# Tuning a nanobody against a DUF2190 family protein

A glutamate sits on a strand of this target, a DUF2190 family protein, offering hydrogen bonds to any loop that comes close. The rest of the site includes a patch of valine, proline and alanine, a lysine and a phenylalanine. The structures and effects on binding described here are a prediction model's presumably sensible guesses, and none was measured.

The target sequence: MAKNYVEDGNVLTLIAPAGGVKSGVPAVIGDLVVVPLVDAAEGEPFAGKTGGVWSLPAAAGLTQGAKCSVLNGELVAAATADSVAFGKITEPTVDGFASAMLIQQ

The starting nanobody: QVQLVESGGGLVQAGGSLRLSCAASGFAYYINALAWFRRAPGKEREFVAAIGWVSGNTYYADSVKGRFTISRDHAKNTVSLQMNSLRPEDTAVYYCAAMVFGFYRTFSEDRVYYWGQGTRVTVSA

Backbone model:
Amino acid sequence: MAKNYVEDGNVLTLIAPAGGVKSGVPAVIGDLVVVPLVDAAEGEPFAGKTGGVWSLPAAAGLTQGAKCSVLNGELVAAATADSVAFGKITEPTVDGFASAMLIQQ
Amino acid sequence: QVQLVESGGGLVQAGGSLRLSCAASGFAYYINALAWFRRAPGKEREFVAAIGWVSGNTYYADSVKGRFTISRDHAKNTVSLQMNSLRPEDTAVYYCAAMVFGFYRTFSEDRVYYWGQGTRVTVSA
């Protein structure tokens, strides 16, 4: 019997990095990319989602099934400079917003 | 810390044009939009225009569509509002704002995390 199970990992309690985090804006914690469920100041604990599908402001031309990254809280093409891999587009960009599934790399 | 400094306000005749500018510094990672809001005397502050800092996507209140243009200059860390075909009802204090887009493309003041001091625009009949 595995006695080292802790939790499912769908939602993690993490410590907000320098500059804090804002609800609904993808945040990078080391190599994790999470979507905070609440605002939190630097050093405060917060709940962050490790997956799910998110509607976010997005660059034009992102298409269903494409890899995507995030930069300053916006979905961008995967090769965009200074961006962090986010996951894959589930609904293409319409009126400046797209949906993407968060996938940990 | 984000600092926002507006300039370019003044007095202008109806039908005229004016360009507002906002110099920004010290962005936090979660700031994904720069916006202009305005407050007319006796009224609540209202959204005017926003631009996605990375994408450059622009958004406008219905009352200003086709007359106002928001733009950004990454090299200078500025956002500008070109206001054409001005009307007396455009008279207000205009505020630069650093914000996070709302959950469903909303531009609520509660998602504004930094405000400038405001610059006054007066449009005479």

Numbering runs sequentially along each chain, not by an antibody scheme. At the start, the nanobody's CDR2 loop met that glutamate, E74, while CDR1 lay against target V21 and V25, and CDR3 stretched from target K22 to F97. Each variant was built on the best design so far.

1. The first variant was G52M/R105L. In CDR2, G52 had only grazed target E74, while R105 in CDR3 had rested on target F97 and hydrogen-bonded to the backbone of D95. The predicted effect was positive, and both changes were kept. M52 now lay against target P57 and E74, and L105 stayed on F97 without the hydrogen bond. Binder Y30 gained contact with target V21 and a bond to the G19 backbone, while binder N32, V100 and F101 loosened. Methionine may have filled space that glycine left empty, though neither change was tested alone.

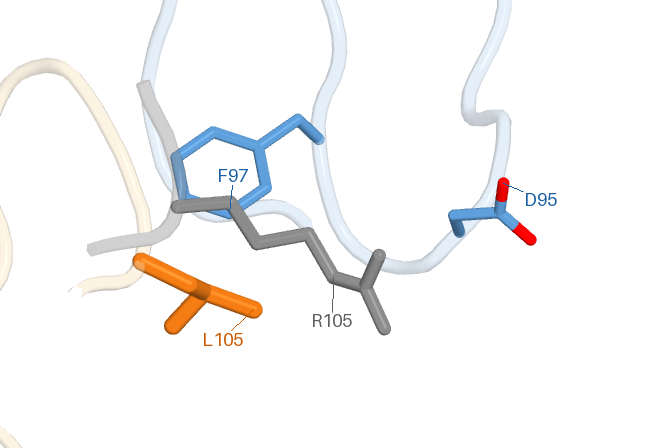
R105L beside target D95 and F97, with the old side chain in gray, the new one in orange and target residues in blue. Dashes in these pictures mark polar contacts in a single prediction; the description keeps to bonds found in a majority of the models.

2. Y29F/L105S altered a CDR1 tyrosine that had covered target V21, V25, P26 and A27 and hydrogen-bonded to the V25 backbone, along with the leucine on target F97. This variant was predicted to bind much more weakly, and it could not be placed reliably. Phenylalanine lacks tyrosine's hydroxyl, and serine offers an aromatic ring little nonpolar surface, so either loss could have mattered.

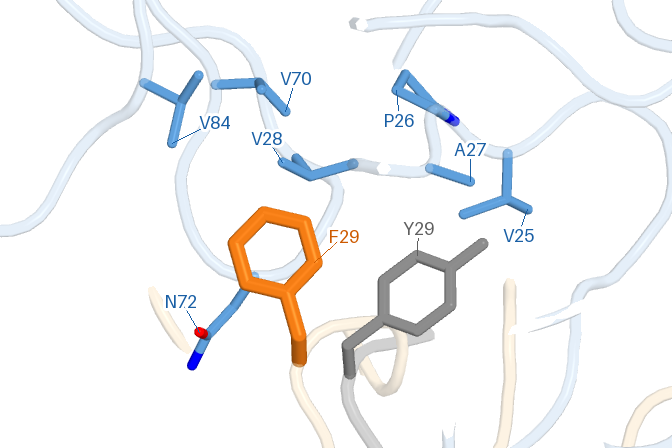
Y29F near target V25, P26 and A27.

3. Next came Y30K/S55R. Y30 had spanned target G20, V21, K22 and V25 and bonded to the G19 backbone, and binder S55 had hydrogen-bonded to target E74 through backbone and side chain. The pair was predicted to destabilize the complex greatly, leaving no trustworthy arrangement. Lysine may have been repelled by K22, and arginine, despite its complementary charge, may have been too long for serine's place beside E74.

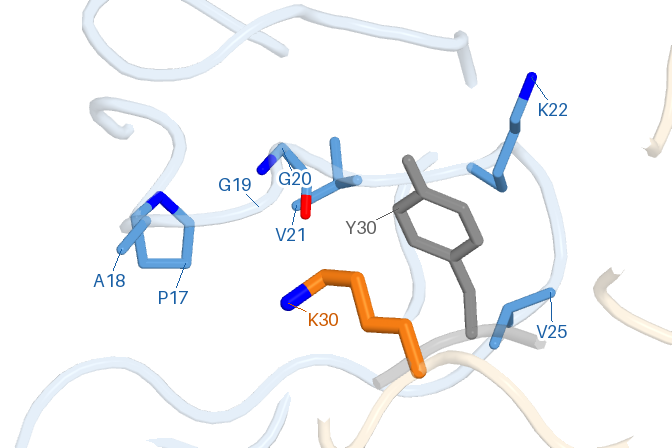
Y30K with target G19, G20, V21, K22 and V25.

4. N32P/V54I/F101L involved all three loops. V54 had sat against target L71 and E74, its backbone bonded to the latter. N32 had skimmed target P57 and N72 through E74, and F101 had brushed P57. The predicted effect was strongly negative. With no dependable structure the cause stayed unclear, although proline could have bent CDR1 or isoleucine crowded CDR2.

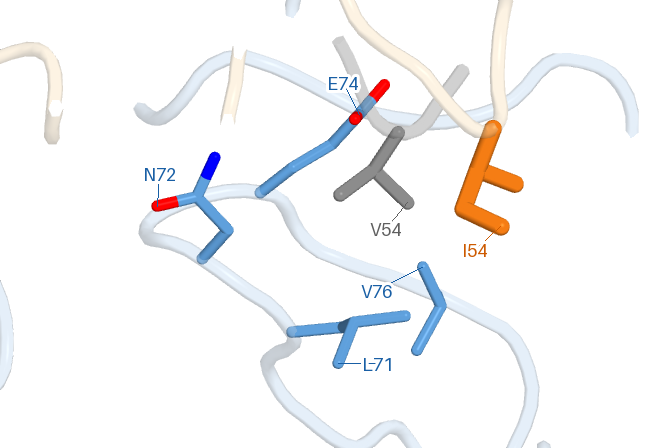
V54I among target L71, N72, E74 and V76.

5. Y29W/N32T/M52Y replaced the tyrosine on the target's V25 patch, the lightly engaged N32, and the methionine against target P57 and E74. Much weaker binding was predicted, with no convincing placement. The bulkier rings at 29 and 52 may not have fitted the available space.

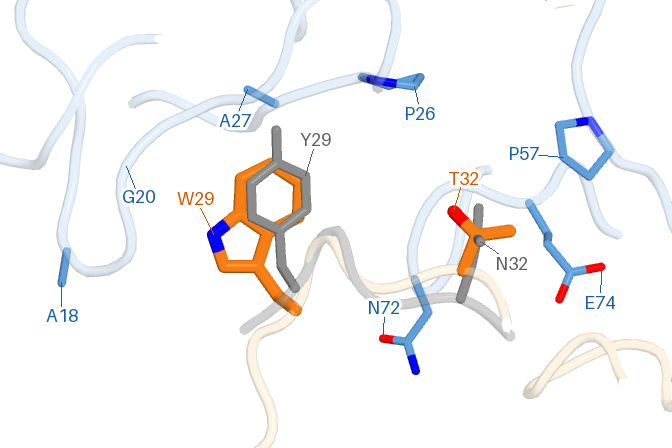
Y29W and N32T with target P26, A27, P57, N72 and E74.

6. In F101E/L105V, the old phenylalanine had been just within reach of target P57, and the leucine had leaned on target F97. These changes were predicted to destabilize the complex severely, and its geometry became uncertain. A charge beside nonpolar proline may have been costly, and valine may have been too short to reach F97.

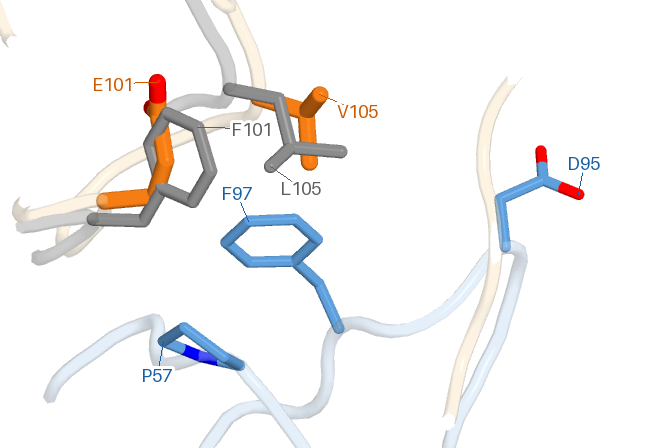
F101E and L105V near target P57, D95 and F97.

7. V100I/Y113R changed a valine at the edge of target V25 and a tyrosine lying along target K22. The predicted effect was large and negative, and no reliable binding mode emerged. Repulsion between arginine and K22 was a plausible cause, as was extra bulk at 100.

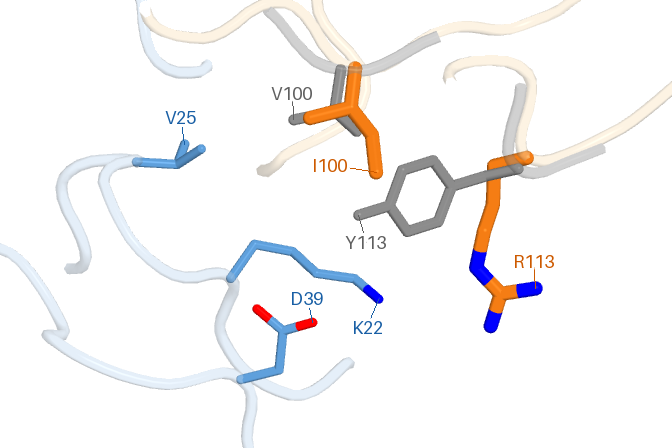
V100I and Y113R with target K22, V25 and D39.

8. Y29A/W53L/G102A returned to the tyrosine on the V25 patch. Its companions had made only faint contacts, W53 with target E74 and G102 with a surface including target V25, P57 and F97. The variant was predicted to bind more weakly, and its position on the target was unresolved. Losing the tyrosine's ring and hydrogen bond probably contributed, though the contacts did not explain why the drop was milder than in other Y29 variants.

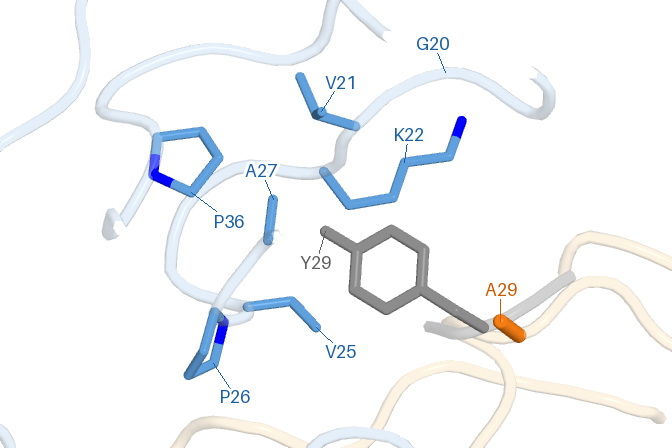
Y29A beside target V21, V25, P26 and A27.

9. F101M/Y113D swapped the aromatic residues that had grazed target P57 and rested on target K22. Binding was predicted to be far weaker, with no credible complex to inspect. Aspartate should suit a nearby lysine, so suspicion fell on the flexible methionine or on the surroundings in which the aspartate was placed.

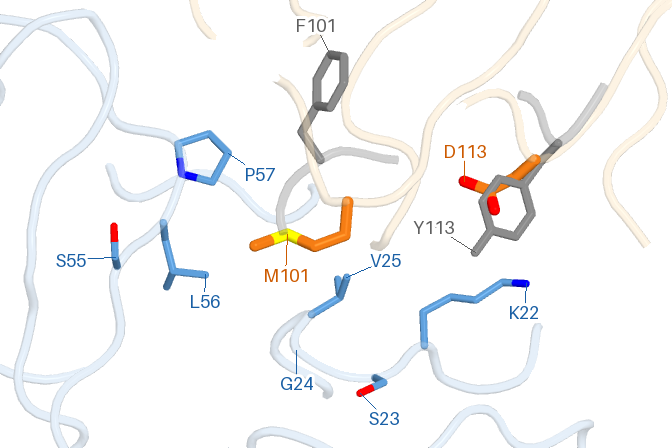
F101M and Y113D with target K22, V25 and P57.

10. Still working from variant 1, A28P/F101V/Y104R altered three peripheral residues. A28 had made no lasting contact, while F101 and Y104 had brushed target P57 and F97, respectively. The combination was predicted to stabilize the complex and became the best design so far. V101 settled against P57, P28 just reached target G19, and R104 remained at the fringe of F97. Compact valine may have fitted better, and proline may have stiffened CDR1, but their shares could not be separated.

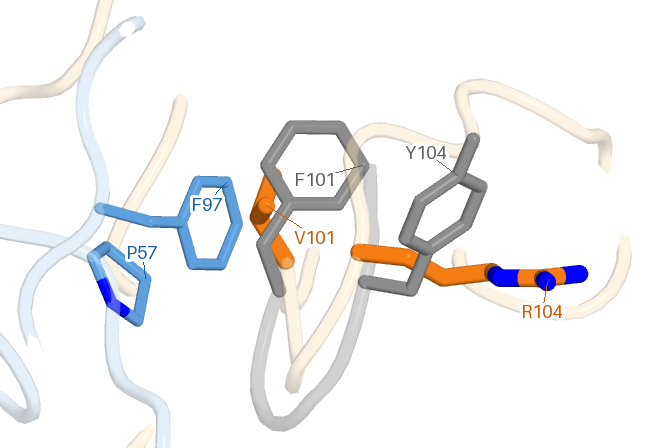
F101V and Y104R near target P57 and F97.

11. Y29S/Y30W/A33V replaced both tyrosines over target V21 and V25, plus an alanine with no regular target contact. The predicted effect was strongly negative. W30 preserved most of tyrosine's contacts, including the bond to target G19, and binder P28 drew closer to G19. V33 stayed out of the interface, but S29 left the patch and only skimmed target N72 and G73, making it the likeliest cause.

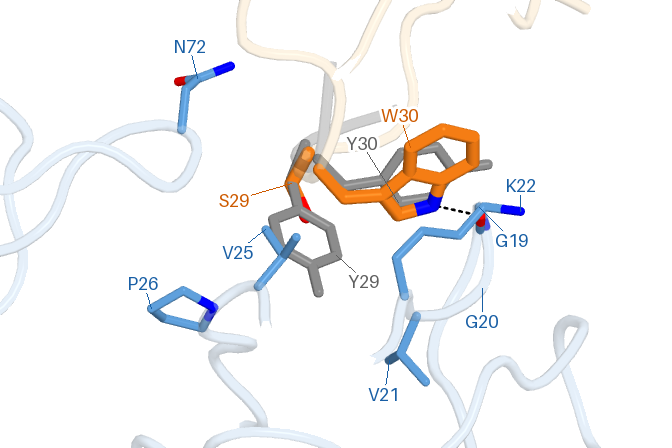
Y29S and Y30W with target G19, V21, K22, V25 and N72.

12. V100A/Y113D revisited the valine bordering target V25 and the tyrosine along target K22. This variant was predicted to bind more tightly, and both changes were carried forward. D113 formed a salt bridge with K22, and A100 nestled against the same lysine. Binder P28 closed onto target G19 and the W53 backbone bonded to target E74, while Y30 lost its bond to G19. Charge pairing probably helped, but since Y113D also appeared in variant 9, any benefit seemed to depend on context, perhaps the smaller residues at 100 and 101.

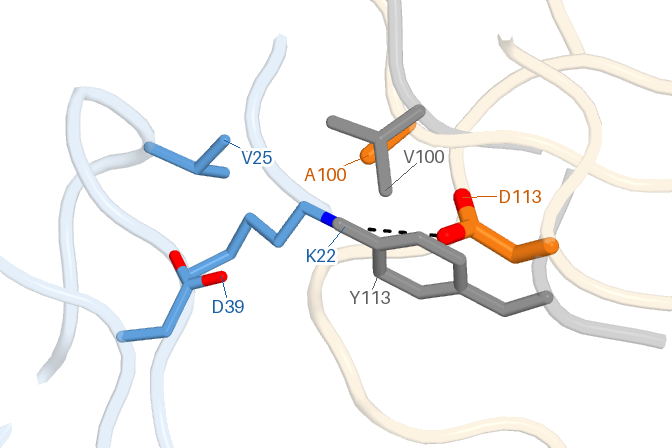
V100A and Y113D with target K22, V25 and D39.

13. Y29L/N32Y/G102T changed the tyrosine bonded to target V25 and two small residues, which had lightly touched the target around P57 and E74 (N32) or P57 and F97 (G102). It was predicted to destabilize the complex sharply, and no placement was dependable. Leucine could not supply tyrosine's hydrogen bond, and the larger residues at 32 and 102 may have crowded the interface.

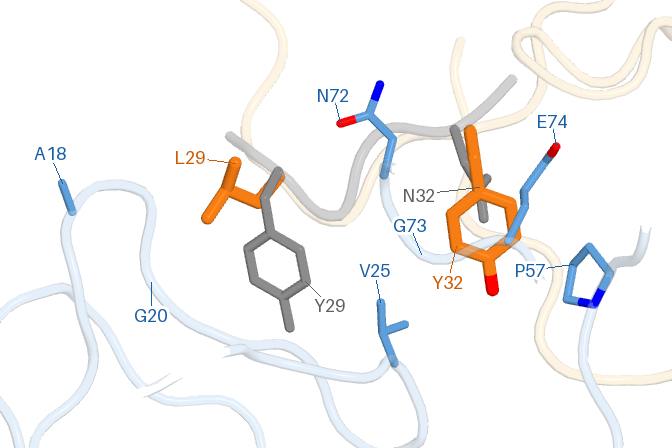
Y29L and N32Y near target V25, P57, N72 and E74.

14. In Y30S/R104I/L105W, the tyrosine had covered target G20 through K22 and V25, while L105 had lain on target F97 with R104 at its margin. Much weaker binding was predicted. S30 kept only glancing contacts, and neighboring Y29 lost its hold on target V21 and V25. I104 took up contact with F97, but W105 found no steady partner. One reading is that Y30's ring had also helped position Y29.

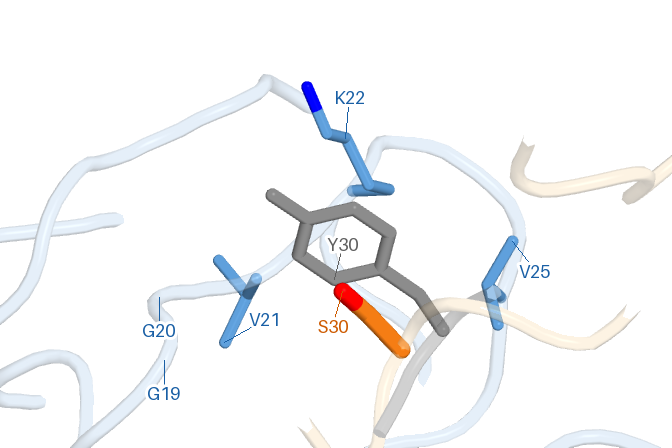
Y30S beside target G19, G20, V21, K22 and V25.

15. P28T/V101P/R104Y replaced the residues resting on target G19 and P57 and the arginine grazing target F97. The predicted effect was negative and large. T28 still met G19, but P101 and Y104 had no lasting contacts. Although binder F103 gained contact with target S55, CDR2 lost the hydrogen bonds from W53 to target E74 and from N57 to target A58. Proline may have reshaped CDR3 and shifted the adjacent loop.

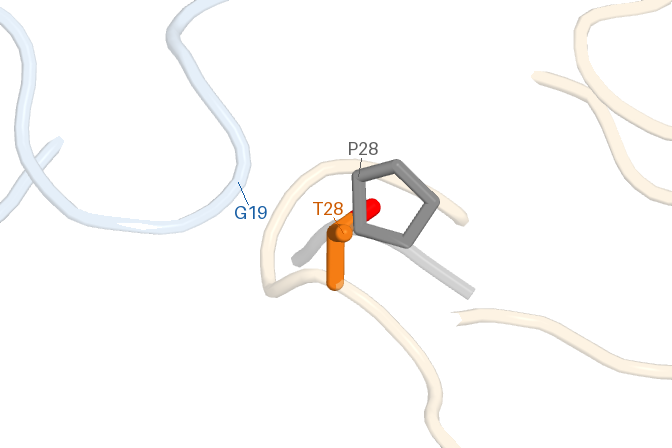
P28T next to target G19.

16. Y30E/S55P changed the tyrosine over target V21 and K22 and the serine that had touched target A59 and bonded to E74. The pair was predicted to destabilize the complex greatly, with no reliable structure. Proline has neither serine's hydroxyl nor a backbone NH to offer E74, and glutamate was probably a poor substitute for a broad ring.

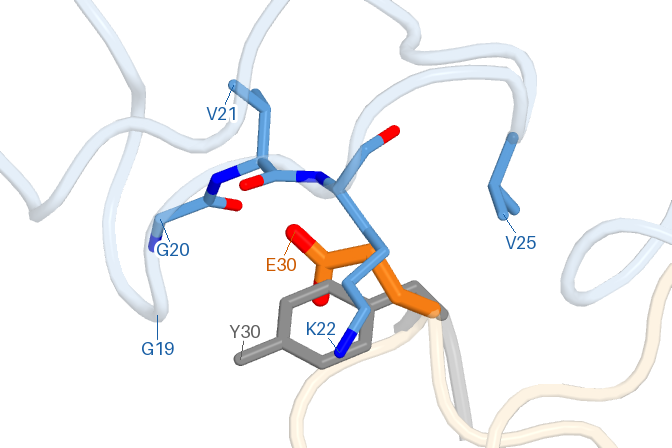
Y30E, laid onto the earlier design's pose, with target G19, G20, V21, K22 and V25.

The best design overall was variant 12, which carried A28P/G52M/V100A/F101V/Y104R/L105 in place of the starting residues (the leucine from R105L), together with Y113D. It was predicted to bind far more tightly than the start, with moderate confidence in the modelled interface.

Its sequence: QVQLVESGGGLVQAGGSLRLSCAASGFPYYINALAWFRRAPGKEREFVAAIMWVSGNTYYADSVKGRFTISRDHAKNTVSLQMNSLRPEDTAVYYCAAMAVGFRLTFSEDRVDYWGQGTRVTVSA

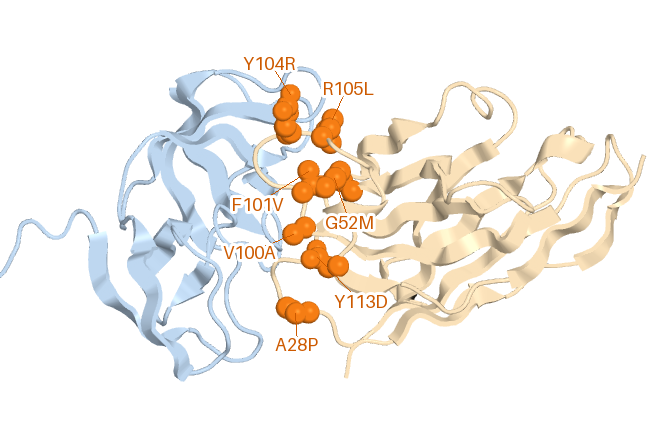
The whole final complex, with the target in pale blue, the binder in pale orange and side chains that differ from the start as orange spheres.

For this target, the predictions favored tyrosines at binder positions 29 and 30 to cover the V21 and V25 patch, with Y29 bonding to the target backbone. In CDR2 they favored methionine at 52 against target P57, valine at 54 against L71, and a backbone from 53 to 55 that hydrogen-bonded to E74, aided by serine at 55. In CDR3 they favored modest nonpolar side chains, with A100 at target K22, V101 at P57 and L105 at F97, plus an aspartate at 113 to pair with K22.

Because changes always came in groups, the warnings are tentative. The predictions went against replacing either CDR1 tyrosine, putting positive charge near target K22, introducing proline at binder 32, 55 or 101, and enlarging the glycine at 102.